# Minibinder Mutations against the LeuA Allosteric Domain

The target is the 2-isopropylmalate synthase LeuA allosteric (dimerisation) domain-containing protein from Mycobacteriales.

Target sequence: MHSSTTIPPRTDPFTDRFGVPLPRGLREEAGEMSWTSFCQTYERHAGSLRLGQWSENDGIYQATLAIGERIESSTAAACGPMAALTAMLSERGIRMETLSFHQLRDGDQTFTFVRGTNGASTAWAMGRAHDAIASSLRAVTACANRLAC

Starting minibinder, the first template: RKISYKDIAEALVYYFPGYVDGYIISYDPEDPLEEIEENLKKLLKRYEEEFGISLEEFIERLR

Folding the sequences together gives this model.
């Protein structure tokens, strides 16, 4: 007896939580992770990079970046906040490019899923915040930290 | 400079902050180009309907 292609379970816990499925590559990678394990893996990643103050005006973005024990101010022009942050990181030799990104709203929280690369490996990461921009920046920051490990 | 589909999706994070159910923005370069294009056009059309800014005007703001 061999298995046929199975119909996805009606009770996929991530789809049940969000009302929509996770991005395809992330769902496959997550496997049977609990929600707690998922958040620890993709959202709360230890690393040297932390994002501080963030502001934007007419396509010009400013940020405070903590890299280890150093705190630096950065400015970048970009089409959007994620591109601005990756440009700021690139200026400091932290390679990170977003390959795909997906943003969804669930209640009063916005979740952003990012697949990124440093040229040698890829990683998924997640950010959440009430504010959509903050959600995206947290996802990129987490991704950069995951790629550095 | 040329505006890519990725640039448009990036900008929608800034300009169209989360007023739709489910996925607000989704960009995956591994999708067929026609699907990326169709998805972004649907989002831009909805933006135009809600805020009264044409698709052409939105793209010009990115330049």

The structures here are computer models, and each binding effect is a prediction drawn from those modelled interfaces, not a measurement.

## Y19L + Y27F

Binder Y19 lies in a loop without steady target contact. Binder Y27, on the first strand, packs against target F101 and shares a backbone-to-backbone H-bond with it. In what direction, if any, would Y19L + Y27F move predicted binding to the target?

Result: Downward. The template stays as it was. F27 keeps both the packing and the backbone H-bond, and L19 still touches nothing steadily. The contacts therefore don't explain the loss, and the two mutations can't be separated.

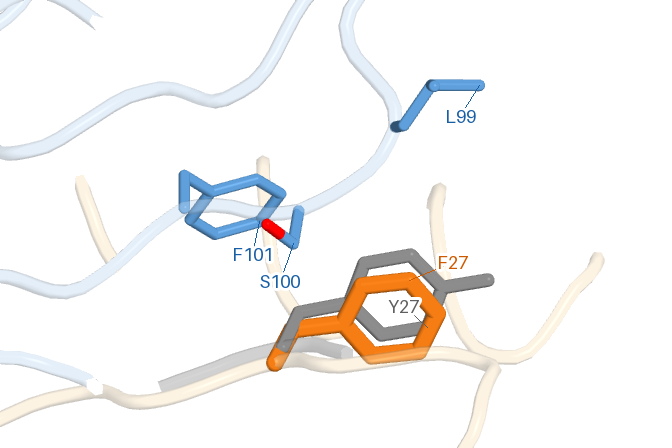
Y27F on the binder, with the old side chain in gray, the new one in orange and target residues L99, S100 and F101 in blue. The close-ups each come from a single predicted structure, whose polar contacts are dashed; only those that persist from model to model count as bonds in the text.

## Y14L

Binder Y14, on the first helix, packs on target E56 and I133. Should Y14L be considered a gain-of-binding variant?

Result: Yes, it is predicted to gain binding, and L14 joins the template. L14 still packs on E56 and I133, while binder Y23 newly packs on target F113. Perhaps a smaller, purely greasy side chain suits the space beside I133 better than a bulky ring.

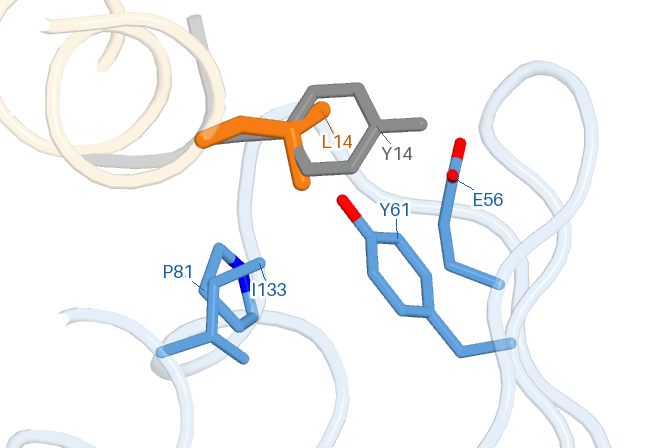
Y14L on the binder, with target residues E56, Y61, P81 and I133.

## G22S

Binder G22 sits in the loop before the first strand, where its backbone H-bonds with the backbone of target R105. Does G22S make this binder a weaker binder of the target?

Result: Yes, much weaker by prediction, so G22 stays. The backbone H-bond is gone, and S22 has only a marginal contact with target L104. Glycine has no side chain, so even serine's small one may be too much here.

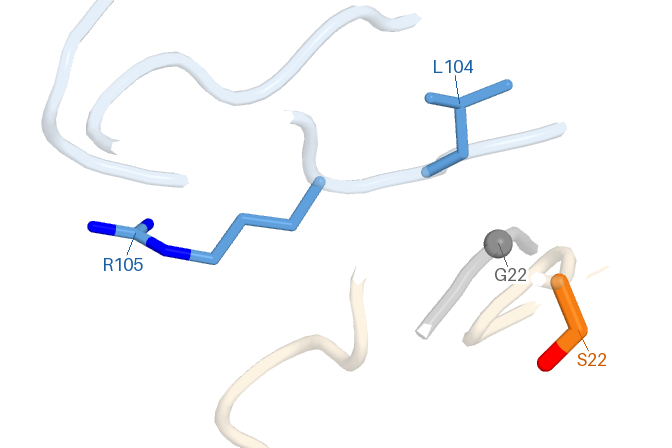
G22S on the binder, with target residues L104 and R105.

## R1L

Binder R1, at the start of the chain, has no steady target contact. In what direction, if any, would R1L move predicted binding to the target?

Result: Downward, and R1 is retained. L1 makes no steady contact either, though binder I24 stops packing on target R105. The mutation removes a positive charge, but the contacts don't show why that would matter.

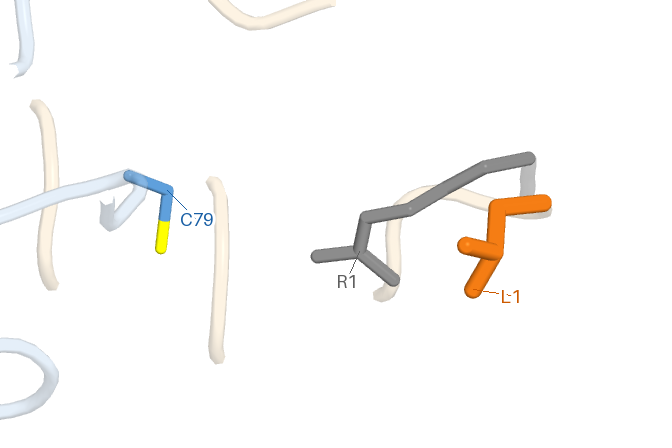
R1L on the binder, with target residue C79.

## G22K

Binder G22 still pairs backbone to backbone with target R105. This time the replacement is long and positively charged. Should G22K be considered a gain-of-binding variant?

Result: No, it is predicted to lose binding, by a large margin, and the template is unchanged. The model finds no dependable placement for K22, so its contacts can't be read. Lysine is far bulkier than glycine and brings a positive charge close to the arginine R105; either could hurt.

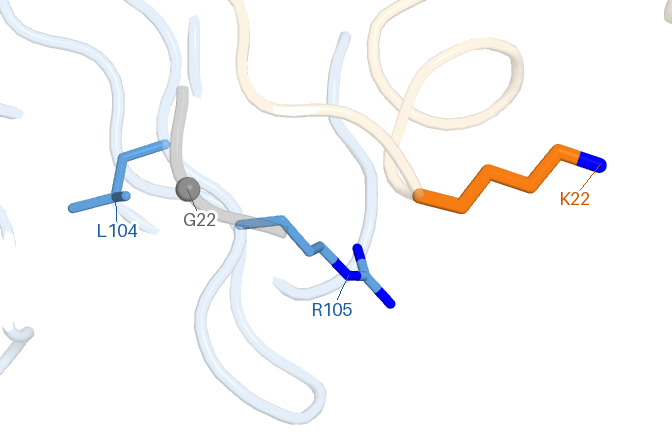
G22K laid onto the earlier design's pose, with target residues L104 and R105.

## A9V

Binder A9, on the first helix, packs its small side chain on target F101. Does A9V make this binder a weaker binder of the target?

Result: Yes, far weaker by prediction, and A9 stays. No trustworthy pose emerges for V9. Valine is only slightly larger and just as greasy, so the likely problem is size: there may be little spare room against F101.

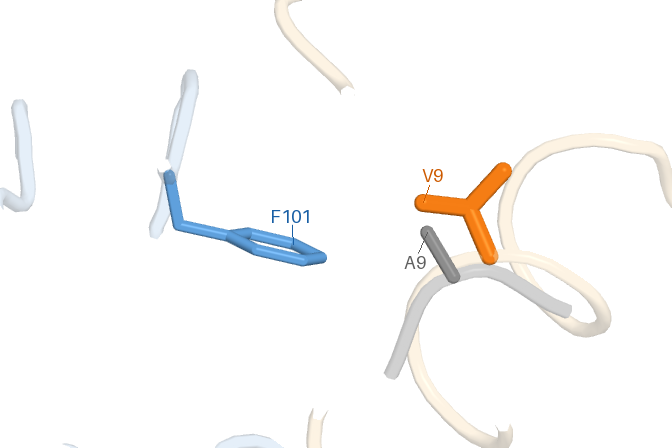
A9V laid onto the earlier design's pose, with target residue F101.

## A9E + Y23W

Binder A9 packs on target F101. Binder Y23, in the loop before the first strand, packs on target V20, P23, H102, Q103, L104 and F113, and its side chain H-bonds to the backbone of target P21. In what direction, if any, would A9E + Y23W move predicted binding to the target?

Result: Steeply downward, and neither mutation is kept. The modelled pose is too uncertain to give new contacts. E9 would put a larger, charged group by a greasy ring, while W23 would enlarge a residue that already has many neighbours. Which one does the damage is unknown.

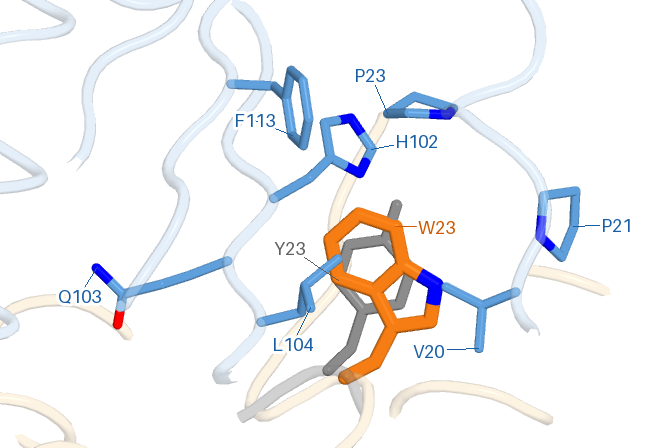
Y23W on the binder, with target residues V20, P21, P23, H102, Q103, L104 and F113.

## E10V

Binder E10, on the first helix, packs on target M82, A83 and F101. Its side chain also H-bonds to the backbone of A83 and to T98. Should E10V be considered a gain-of-binding variant?

Result: No, it is predicted to lose binding heavily, and E10 remains. V10 has no reliable modelled position. Valine's side chain cannot form H-bonds, so losing those two is a likely cause.

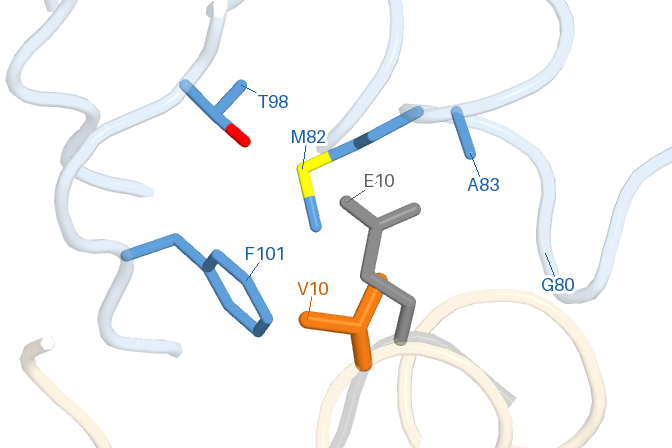
E10V laid onto the earlier design's pose, with target residues G80, M82, A83, T98 and F101.

## K6R + D31S

Binder K6, on the first helix, packs on target T98 and F101 and H-bonds to both the side chain and the backbone of T98. Binder D31, in a loop, forms a salt bridge with target R24. Does K6R + D31S make this binder a weaker binder of the target?

Result: Yes, much weaker by prediction, so the template keeps K6 and D31. The new contacts can't be read with confidence. R6 keeps the positive charge but is larger, whereas S31 is uncharged and cannot form a salt bridge. Either change might be to blame.

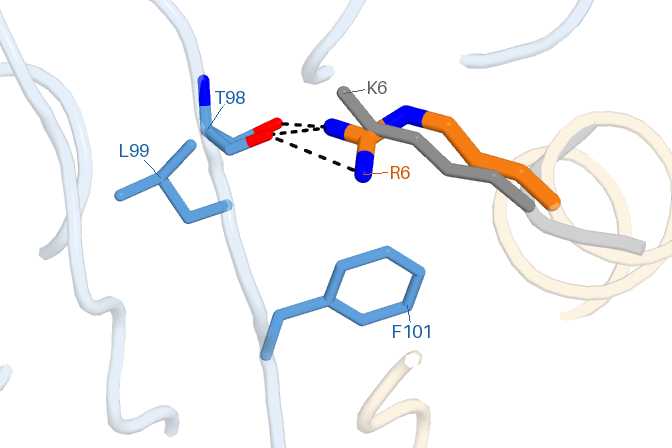
K6R on the binder, with target residues T98, L99 and F101.

## Y27I

Binder Y27, on the first strand, packs on target F101 and pairs with its backbone. In what direction, if any, would Y27I move predicted binding to the target?

Result: Sharply downward, and Y27 stays. The model offers no firm pose for I27. Isoleucine is greasy but not aromatic, so the loss of a ring facing F101 is a plausible reason.

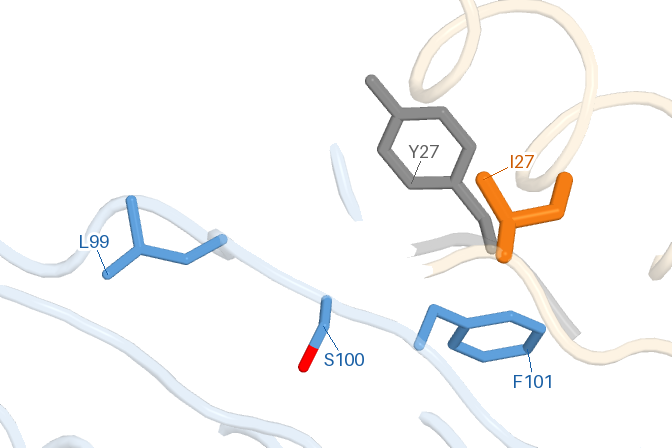
Y27I on the binder, with target residues L99, S100 and F101.

## I25A

Binder I25, also on the first strand, packs on target F101 and shares a backbone-to-backbone H-bond with target Q103. Should I25A be considered a gain-of-binding variant?

Result: No, it is predicted to lose binding by a wide margin, and I25 is kept. A25 can't be placed reliably. Alanine is much smaller, so it probably gives up greasy contact with F101.

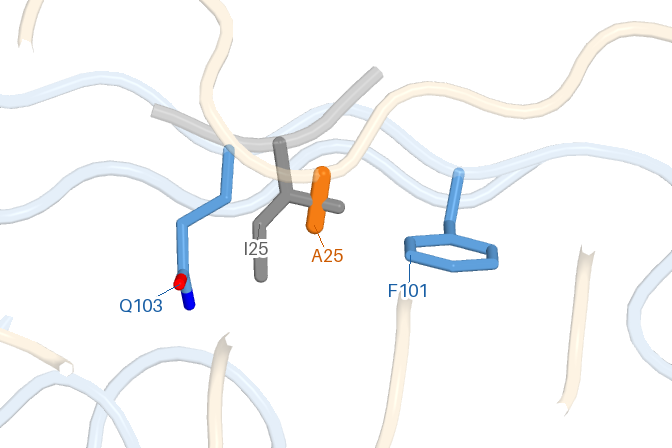
I25A on the binder, with target residues F101 and Q103.

## V13I + L55K

Binder V13, on the first helix, packs on target P81 and I133. Binder L55, on the third helix, has no steady target contact. Does V13I + L55K make this binder a weaker binder of the target?

Result: No, a stronger one by prediction, and both mutations join the template. I13 packs on P81, F101, A132 and I133, while K55 still touches nothing steadily. The slightly larger I13 may fill the greasy surface better, but K55 came with it, so the credit stays shared.

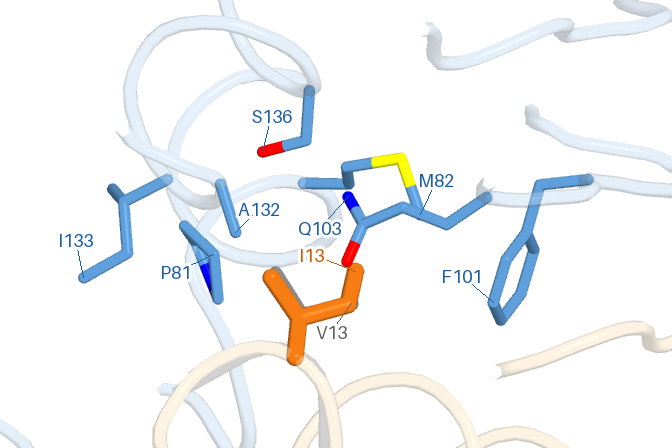
V13I on the binder, with target residues P81, M82, F101, Q103, A132, I133 and S136.

## R1D

Binder R1 now just grazes target C79. In what direction, if any, would R1D move predicted binding to the target?

Result: Strongly downward, and R1 stays. No dependable pose is available for D1. The mutation turns a positive charge into a negative one, but so slight a contact doesn't explain so large a loss.

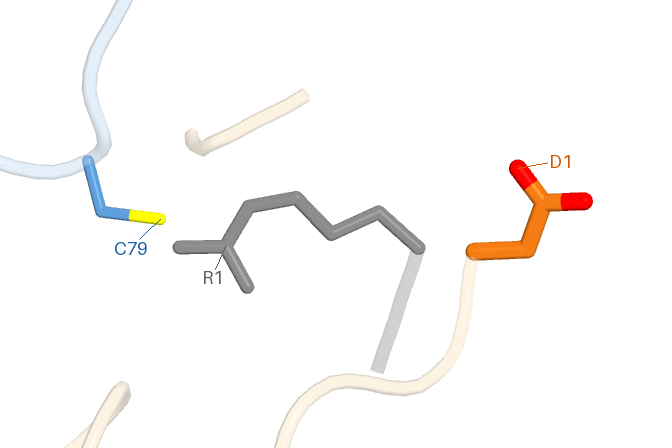
R1D laid onto the earlier design's pose, with target residue C79.

## V20Q

Binder V20, in the loop before the first strand, has only a faint contact with target R105. Should V20Q be considered a gain-of-binding variant?

Result: No, it is predicted to lose binding, and by a lot, so V20 is retained. The pose of Q20 is unresolved. Glutamine is larger and polar where valine is greasy, yet the old contact is too slight to account for the outcome.

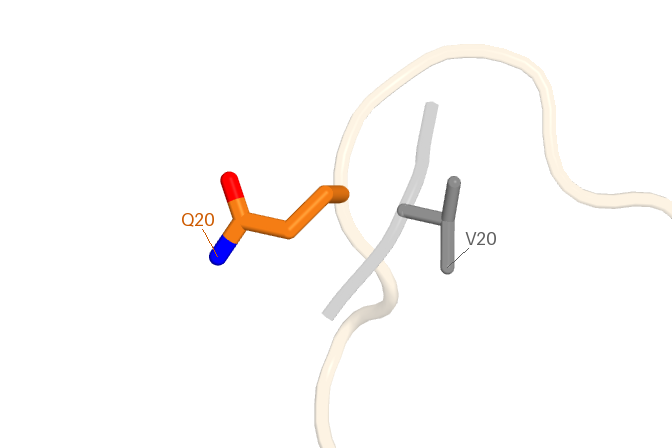
V20Q laid onto the earlier design's pose, with no target residue close enough to be drawn.

## L14E

Binder L14, carried in the template since Y14L, packs on target P81 and I133. Does L14E make this binder a weaker binder of the target?

Result: No, a stronger one by prediction, and E14 replaces L14 in the template. E14 packs on target E56, Y61 and I133 and H-bonds to Y61. Nearby, binder Y15 gains an H-bond to E56, and E10 gains one to the backbone of M82. There are costs: E14 lies near the like-charged E56, I13 no longer packs on I133, and G22 loses its backbone H-bond with R105. The new H-bonds may outweigh these.

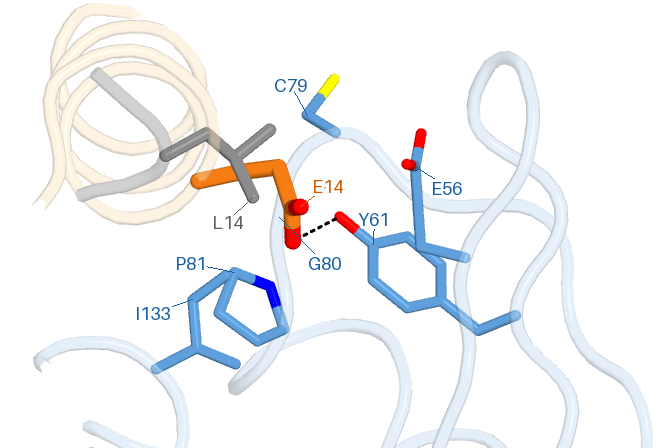
L14E on the binder, with target residues E56, Y61, C79, G80, P81 and I133.

## D21P

Binder D21, in the loop before the first strand, has no steady target contact. In what direction, if any, would D21P move predicted binding to the target?

Result: Far downward, and D21 stays. P21 has no confident placement. No contact explains the loss; proline's rigidity may disturb the loop itself.

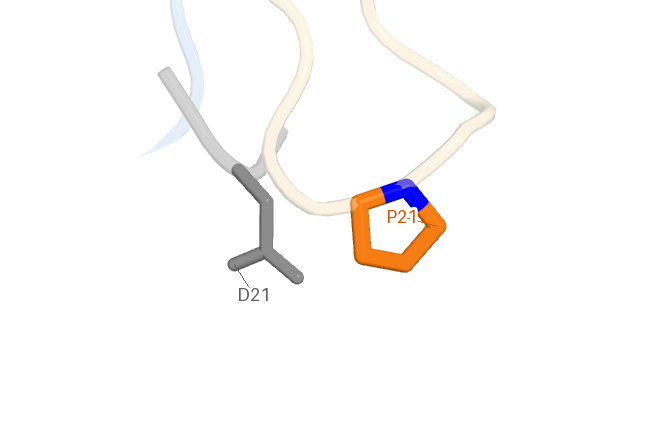
D21P laid onto the earlier design's pose, with no target residue close enough to be drawn.

## F16Y + I24P

Binder F16, in a loop, has no steady target contact. Binder I24, in the loop leading into the first strand, packs on target L104. Should F16Y + I24P be considered a gain-of-binding variant?

Result: No, predicted binding is neutral, and the template is left alone. P24 still packs on L104, and Y16 touches nothing steadily. The unchanged contacts fit the unchanged prediction.

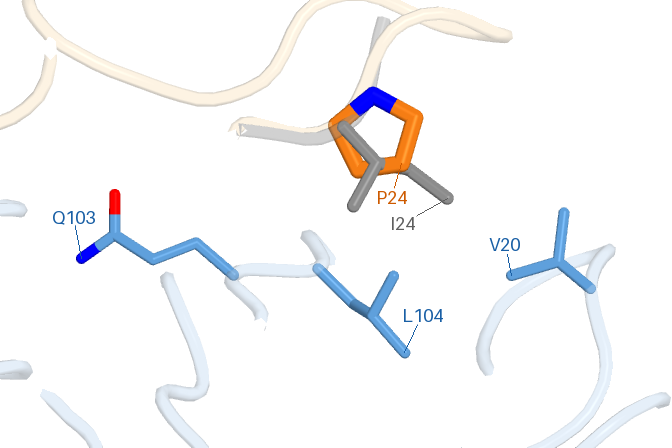
I24P on the binder, with target residues V20, Q103 and L104.

## The best design

The best design is the template after L14E. It differs from the start by V13I, Y14E and L55K, and its predicted binding is far better.

Final sequence: RKISYKDIAEALIEYFPGYVDGYIISYDPEDPLEEIEENLKKLLKRYEEEFGISKEEFIERLR

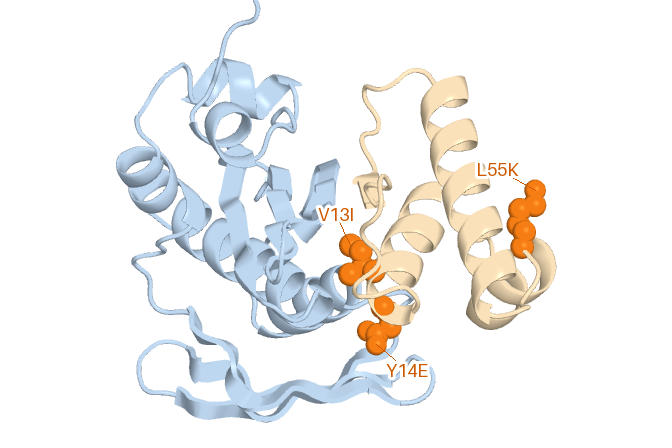
The whole final complex, with the target in pale blue, the binder in pale orange and the side chains that differ from the start as orange spheres.

## What this target wants from a binder

The predictions favor a first helix set against target P81 to A83, T98 and F101, and a first strand running along F101 to Q103.

On the helix, position 9 wants a small side chain: valine fails there, and glutamate fails alongside Y23W. Position 10 wants glutamate, which can H-bond to the target's backbone. Position 13 appears to welcome a larger greasy residue, though L55K came with that change. At position 14, leucine is predicted to beat tyrosine, and glutamate to beat leucine, with an H-bond to Y61. Lysine at position 6 looks well suited to T98, but its only test was paired with D31S.

On the strand, position 25 wants a bulky greasy side chain and position 27 an aromatic one. Tyrosine is the safest choice at 27, since phenylalanine was tried only with Y19L.

In the loop before the strand, keep glycine at 22. Its H-bond with R105 can't be the whole reason, because the best design lacks it. Avoid proline at 21 and glutamine at 20, and keep arginine at position 1, although the contacts explain none of these three. Position 24 seems more tolerant, as I24P with F16Y is predicted to be neutral.